# Refining a minibinder against a Vibrionaceae lysozyme inhibitor domain

The binder covers a patch of β-strands and adjoining loops, where tyrosine, methionine and valine side chains lie among charged ones. This surface belongs to a C-type lysozyme inhibitor domain-containing protein from Vibrionaceae.

Target sequence: MKRLLGVTMSASLLAACASPLPHQYACEDGQVFGAMVMSDYALIHVNDAEYELPRIRSASGAQYELEDGSVGLYTKGDDAMLVVGDLSFRECTLSR

Starting 63-residue minibinder: NDEAEELVKSFVKLMAKDDDDDEALREEIERQIIKEVEGEGSPRIIVRIARRYMREHFPFAAQ

Structure prediction before any mutation:
């Protein structure tokens, strides 16, 4: 039984492709997160985690939260704030 | 503490962006929120309180 195969197999990089989100926000202290913001919900990619946030009624801008409020995205124009558990991402701006 | 205050200030500034009206009202609302969140360490609770104050003083202006 002889095989002359010197093949290196690439590992699947599913996590590396986990940010298909079209927008990136740059925040204070060099923090960043990805988002896809739609009329009915937003997707967030941050710290190798993804969240789907329903839109909530807001007096200003567009706001999106999990039902228990543990993750929230608050937007107005190109500016945003993101809360993820005990972390806050302040003074975020949509990157070009 | 200082983190709660900074979060409130950032949230109020964000949600009041493009409003040319009443900076005195914004500052008063900000003070009231900061007072209510005193001692609160949870960003979720801080933002929930801030959202309530903003909704009460700036009723839905657009859908």
């Amino acid at each position: 039984m002889k095989r002359l195969l010197g093949v290196t197999m690439s590992a699947s990089l599913l996590a590396a492709c986990a940010s298909p989100l079209p927008h990136q926000y740059a925040c204070e202290d060099g923090q960043v997160f990805g988002a896809m913001v739609m009329s009915d919900y937003a997707l967030i990619h941050v710290n190798d985690a993804e969240y789907e946030l329903p839109r909530i009624r807001s007096a200003s801008g567009a706001q999106y939260e999990l039902e228990d409020g543990s993750v929230g995205l608050y937007t107005k124009g190109d500016d945003a704030m993101l809360v993820v558990g005990d972390l806050s991402f302040r003074e975020c701006t949509l990157s070009r | 503490n200082d983190e709660a205050e900074e979060l409130v200030k950032s949230f109020v500034k964000l949600m009041a962006k493009d409003d040319d009206d009443d900076e005195a009202l914004r500052e008063e609302i900000e003070r009231q929120i900061i007072k209510e969140v005193e001692g609160e360490g949870s960003p979720r609770i801080i933002v929930r309180i801030a959202r309530r104050y903003m909704r009460e003083h700036f009723p839905f202006a657009a859908q």

All structures and effects on binding here are computed, and none has been measured. Each round mutates the working design, the best so far, and its mutations are carried forward only if the variant ranks better.

## Round 1: Leu7Thr and Leu14Lys

In the binder's first helix, Leu7 rests against target Met81 and Arg90, while Leu14 nestles among target Tyr74, Lys76, Asp79, Ala80 and Met81. The variant ranks far worse. The binder cannot be placed reliably, probably because polar side chains suit this partly hydrophobic patch poorly.

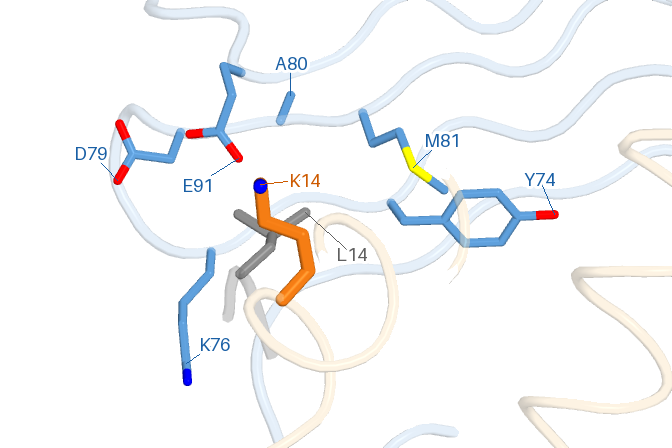
Leu14Lys near target Tyr74, Lys76 and Met81, with the old side chain gray, the new one orange and target residues blue. Only one of the repeated predictions is pictured each time, with dashes for its possible hydrogen bonds; some don't hold up in repeat predictions, and the text doesn't count them.

## Round 2: Phe11Lys and Val47Tyr

Binder Phe11 (helix 1) and Val47 (helix 3) both contact target Tyr74, and Phe11 also meets target Met81. Computed binding drops sharply. No dependable complex emerges; a buried charge, crowding by tyrosine or both may be responsible.

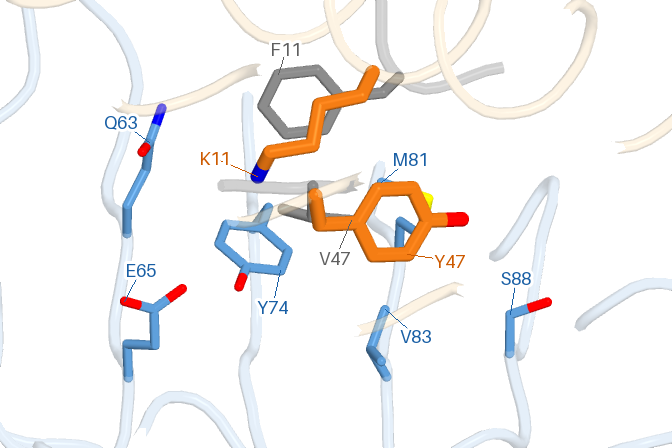
Phe11Lys and Val47Tyr near target Tyr74, Met81 and Val83.

## Round 3: Glu6Phe and Arg55Asp

Binder Glu6 (helix 1) forms a salt bridge with target Arg90, while Arg55 (helix 3) has no stable partner. The ranking is essentially unchanged. Phe6 lies against Arg90, perhaps compensating for the lost bridge, and Asp55 only grazes the target.

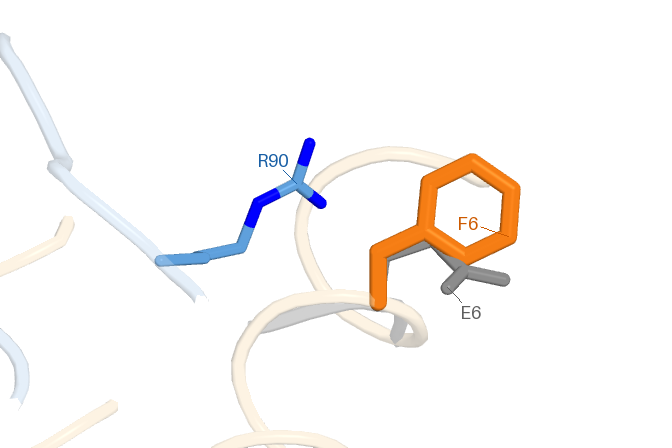
Glu6Phe beside target Arg90.

## Round 4: Glu6Tyr and Arg44Lys

Binder Glu6 pairs with target Arg90, and Arg44 (helix 3) touches target Gly69. Computed binding holds about level. Tyr6 contacts Arg90 and hydrogen-bonds to target Glu28, while Lys44 still reaches Gly69, suggesting both are adequate substitutes.

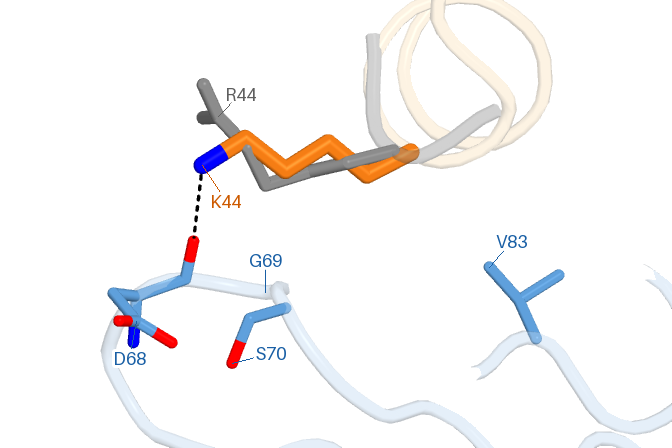
Arg44Lys near target Asp68 and Gly69.

## Round 5: Ala16Gly and Pro43Arg

Binder Ala16 (helix 1) brushes target Lys76, and Pro43 (helix 3) sits against target Val83 and Asp86. The pair is predicted to impair binding severely. Arg43 bonds to the Asp86 backbone but leaves Val83, and binder Lys17 and Asp19 lose bonds to Lys76. Either mutation may loosen a helix end.

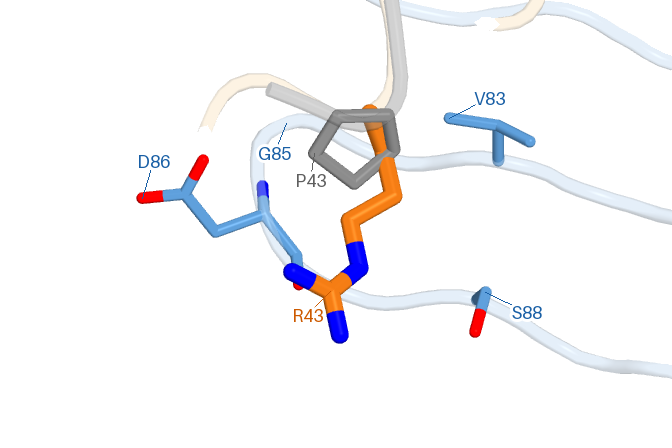
Pro43Arg near target Val83 and Asp86.

## Round 6: Arg51Lys and Ala61Leu

Binder Arg51 (helix 3) contacts target Ile56 and Tyr74 and hydrogen-bonds to target Gln63 and the Arg57 backbone. Ala61, in the binder's tail, skims target Ala59. This variant underperforms in silico. Lys51 trades arginine's contacts for a salt bridge with target Glu65, and Leu61 makes little contact. Either could be responsible.

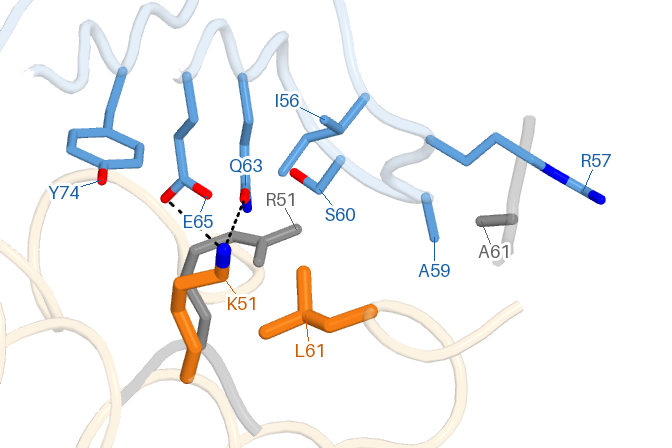
Arg51Lys and Ala61Leu near target Ala59, Gln63 and Glu65.

## Round 7: Leu7Pro and Phe60His

Binder Leu7 meets target Met81 and Arg90, while the tail's Phe60 lies along target Arg57, Ser58 and Ala59. Computed binding goes down. Pro7 hardly reaches the target and His60 holds no lasting contact. Both lose packing, and proline may also distort helix 1.

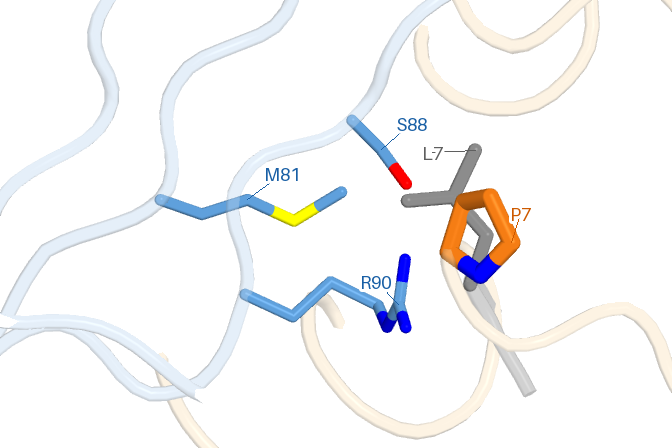
Leu7Pro near target Met81, Ser88 and Arg90.

## Round 8: Phe60Trp and Ala62Asn

Binder Phe60 covers the target's Arg57 to Ala59 loop, whereas nearby Ala62 has no regular partner. The variant ranks better and becomes the working design. Trp60 rests on Ala59, Asn62 grazes Arg57, and bonds to target Lys76 rearrange, adding a salt bridge from binder Asp18. The benefit may therefore be partly indirect.

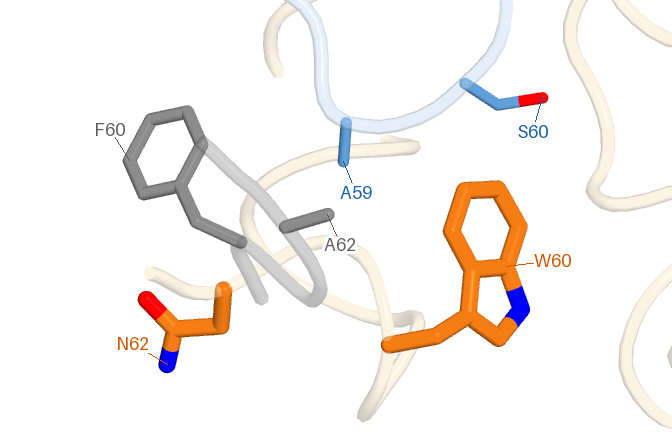
Phe60Trp and Ala62Asn near target Ala59 and Ser60, with the old binder superimposed on the new pose.

## Round 9: Leu7Phe and Ala61Leu

Binder Leu7 contacts target Met81 and Arg90, and Ala61 lightly touches target Arg57 and Ala59. The mutations are predicted to diminish binding. Phe7 additionally reaches target Val83 and Ser88, and Leu61 meets target Ser60, so their own contacts do not explain the decline.

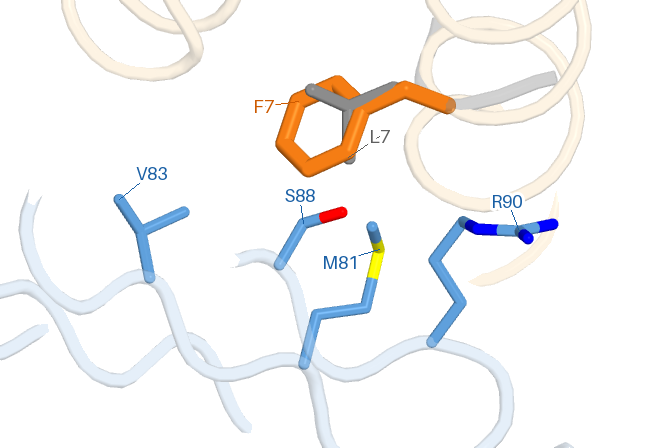
Leu7Phe among target Met81, Val83, Ser88 and Arg90.

## Round 10: Leu7Trp and Arg44Lys

Binder Leu7 sits on target Met81 and Arg90; Arg44 touches target Gly69 and bonds to the neighbouring Asp68 backbone. The result ranks far worse. Trp7 contacts target Met81 and Val83, Lys44 lacks the Asp68 bond, and binder Leu14 leaves target Tyr74. Since Lys44 was tolerated in round 4, tryptophan's shape is the likelier cause.

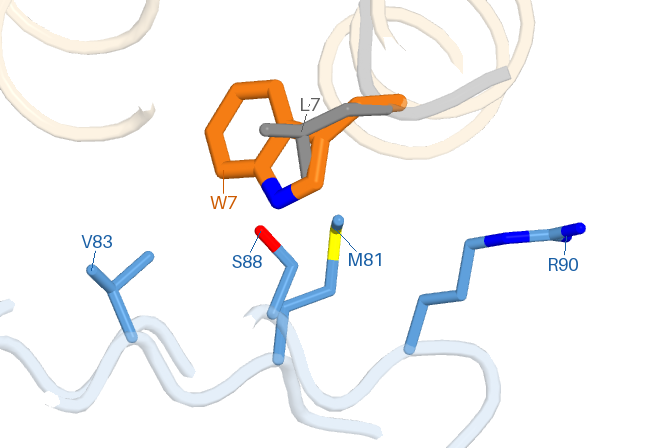
Leu7Trp near target Met81 and Val83.

## Round 11: Asp19Glu and Arg51Lys

Binder loop residue Asp19 now lacks a steady partner, while Arg51 bonds to target Arg57 and Gln63. This pair outperforms the working design in silico and is kept. Glu19 forms a salt bridge with target Lys76, plausibly through its longer reach. Lys51 pairs with target Glu65 and still bonds to Gln63, which casts suspicion on Ala61Leu in round 6.

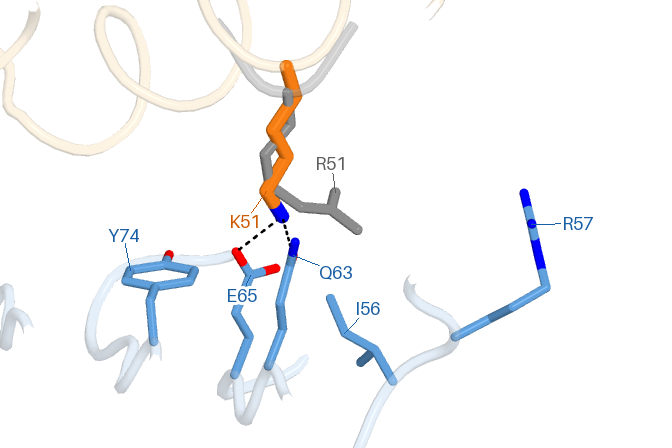
Arg51Lys near target Gln63 and Glu65.

## Round 12: Leu7Gln and Lys17Tyr

Binder Leu7 touches target Met81; loop residue Lys17 contacts target Lys76 and pairs with target Asp79. Computed binding falls steeply. Gln7 hydrogen-bonds to target Ser88 and Arg90, and Tyr17 keeps only a backbone bond to Lys76. The new bonds apparently cannot replace the lost packing and salt bridge.

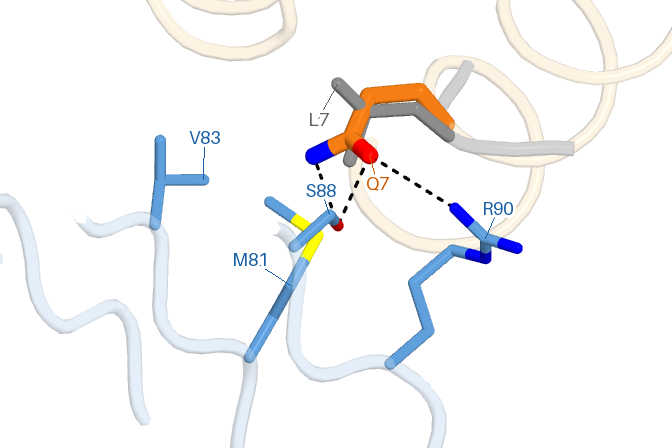
Leu7Gln near target Met81, Ser88 and Arg90.

## Round 13: Met15Asp and Pro43Val

The backbone of binder Met15 (helix 1) bonds to target Ser60 and Lys76, while Pro43 meets target Val83 and Asp86. The variant underperforms badly in silico. Its placement is uncertain; aspartate may be costly to bury, or helix 3 may need proline's rigidity.

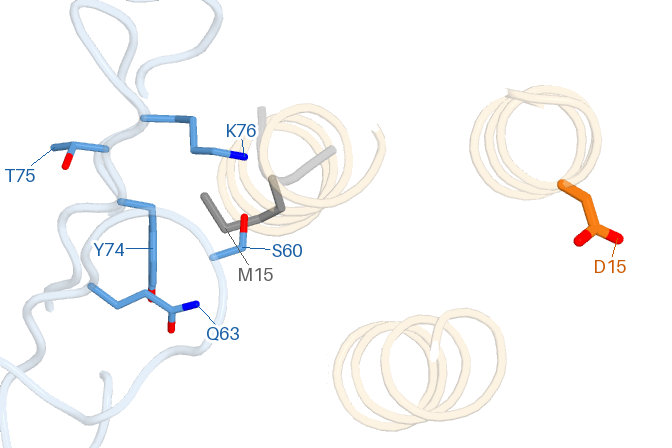
Met15Asp near target Ser60, Tyr74 and Lys76, with the variant superimposed on the earlier pose.

## Round 14: Ala61Leu and Gln63Tyr

In the binder's tail, Ala61 brushes target Ala59 and the binder's own Gln63 rests against it. The pair ranks much worse. Leu61 has no stable contact, Tyr63 makes only glancing ones, and binder Met15 and Trp60 lose target Ser60. Added bulk may unseat the tail.

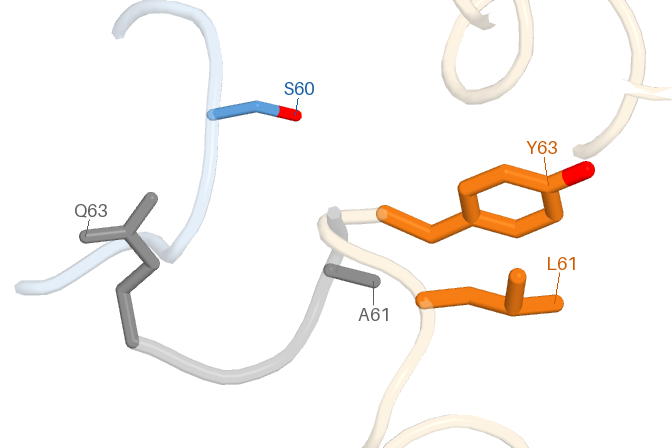
Binder Ala61Leu and Gln63Tyr near target Ser60, with the old binder superimposed on the new pose.

## Round 15: Glu6Arg and Ser42Glu

Binder Glu6 now touches target Arg90 without a salt bridge, and loop residue Ser42 has no consistent contact. The mutations are predicted to boost binding and are adopted. Arg6 lies against Arg90 despite their like charges, and Glu42 finds no partner. A new salt bridge from binder Glu3 to Arg90 may explain the gain.

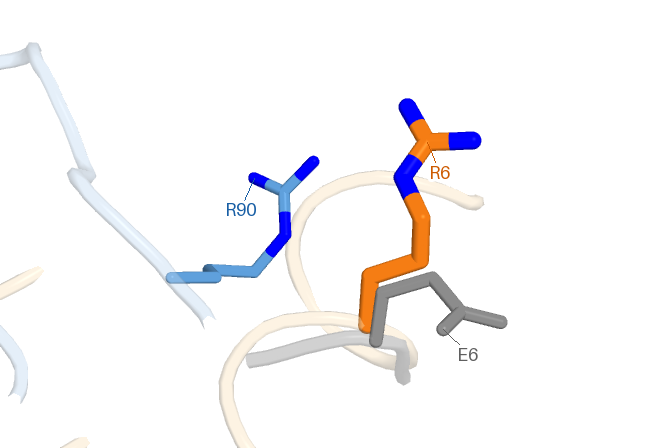
Glu6Arg beside target Arg90.

## Round 16: Met15Leu and Glu38Ala

Binder Met15 bonds through its backbone to target Ser60 and Lys76, while loop residue Glu38 makes no sustained contact. Computed binding goes up, and both mutations stay. Leu15 keeps those bonds and Ala38 remains unengaged. Binder Leu14 and Lys17 gain contacts with Lys76, suggesting a closer fit there, although Leu14 leaves target Met81.

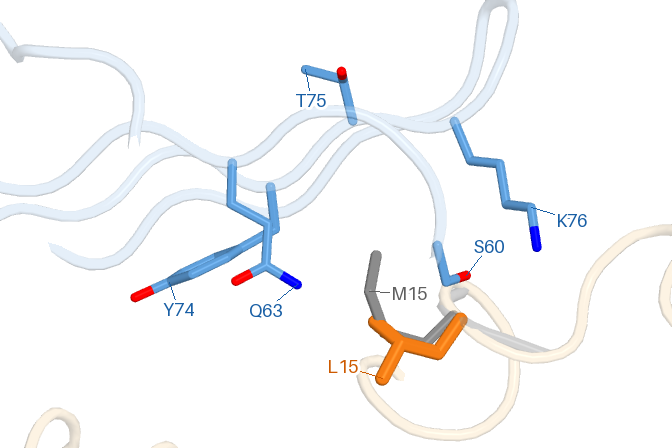
Met15Leu near target Ser60, Tyr74 and Lys76.

## The final design and what the target wants

The round 16 design is the best overall and ranks far better than the start, with a confidently predicted interface. It carries Glu6Arg, Met15Leu, Asp19Glu, Glu38Ala, Ser42Glu, Arg51Lys, Phe60Trp and Ala62Asn.

Final sequence: NDEAERLVKSFVKLLAKDEDDDEALREEIERQIIKEVAGEGEPRIIVRIAKRYMREHFPWANQ

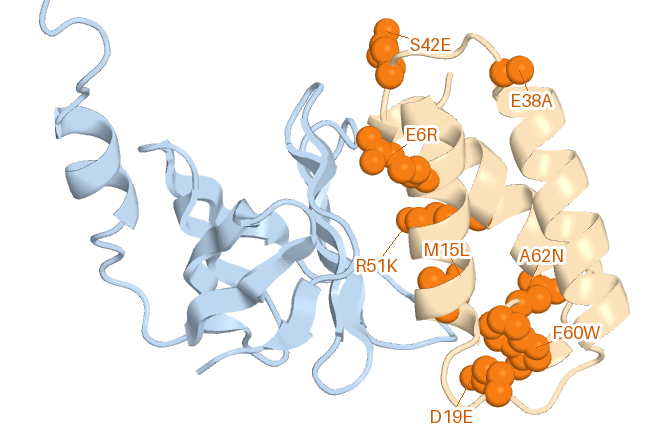
The final complex, with the target pale blue, the binder pale orange and the changed side chains as orange spheres.

Because mutations came in pairs, individual preferences are inferred. The predictions favor a hydrophobic centre of binder Leu7, Phe11, Leu14 and Val47 over target Tyr74 and Met81, with a nonpolar side chain at binder position 15 and Pro43 against target Val83. Around it they favor complementary charges: binder Glu3, Lys13, Lys17, Glu19 and Lys51 face target Arg90, Glu91, Asp79, Lys76 and Glu65, respectively. Binder position 6 accepts aromatics or arginine, while the tail does best with tryptophan at 60 and alanine at 61.

The predictions argue against charges at binder positions 11, 14 and 15, leucine at 61, and replacing Pro43 or Leu7. Every variant lacking Leu7 ranks worse, whether its substitute is polar, aromatic or proline.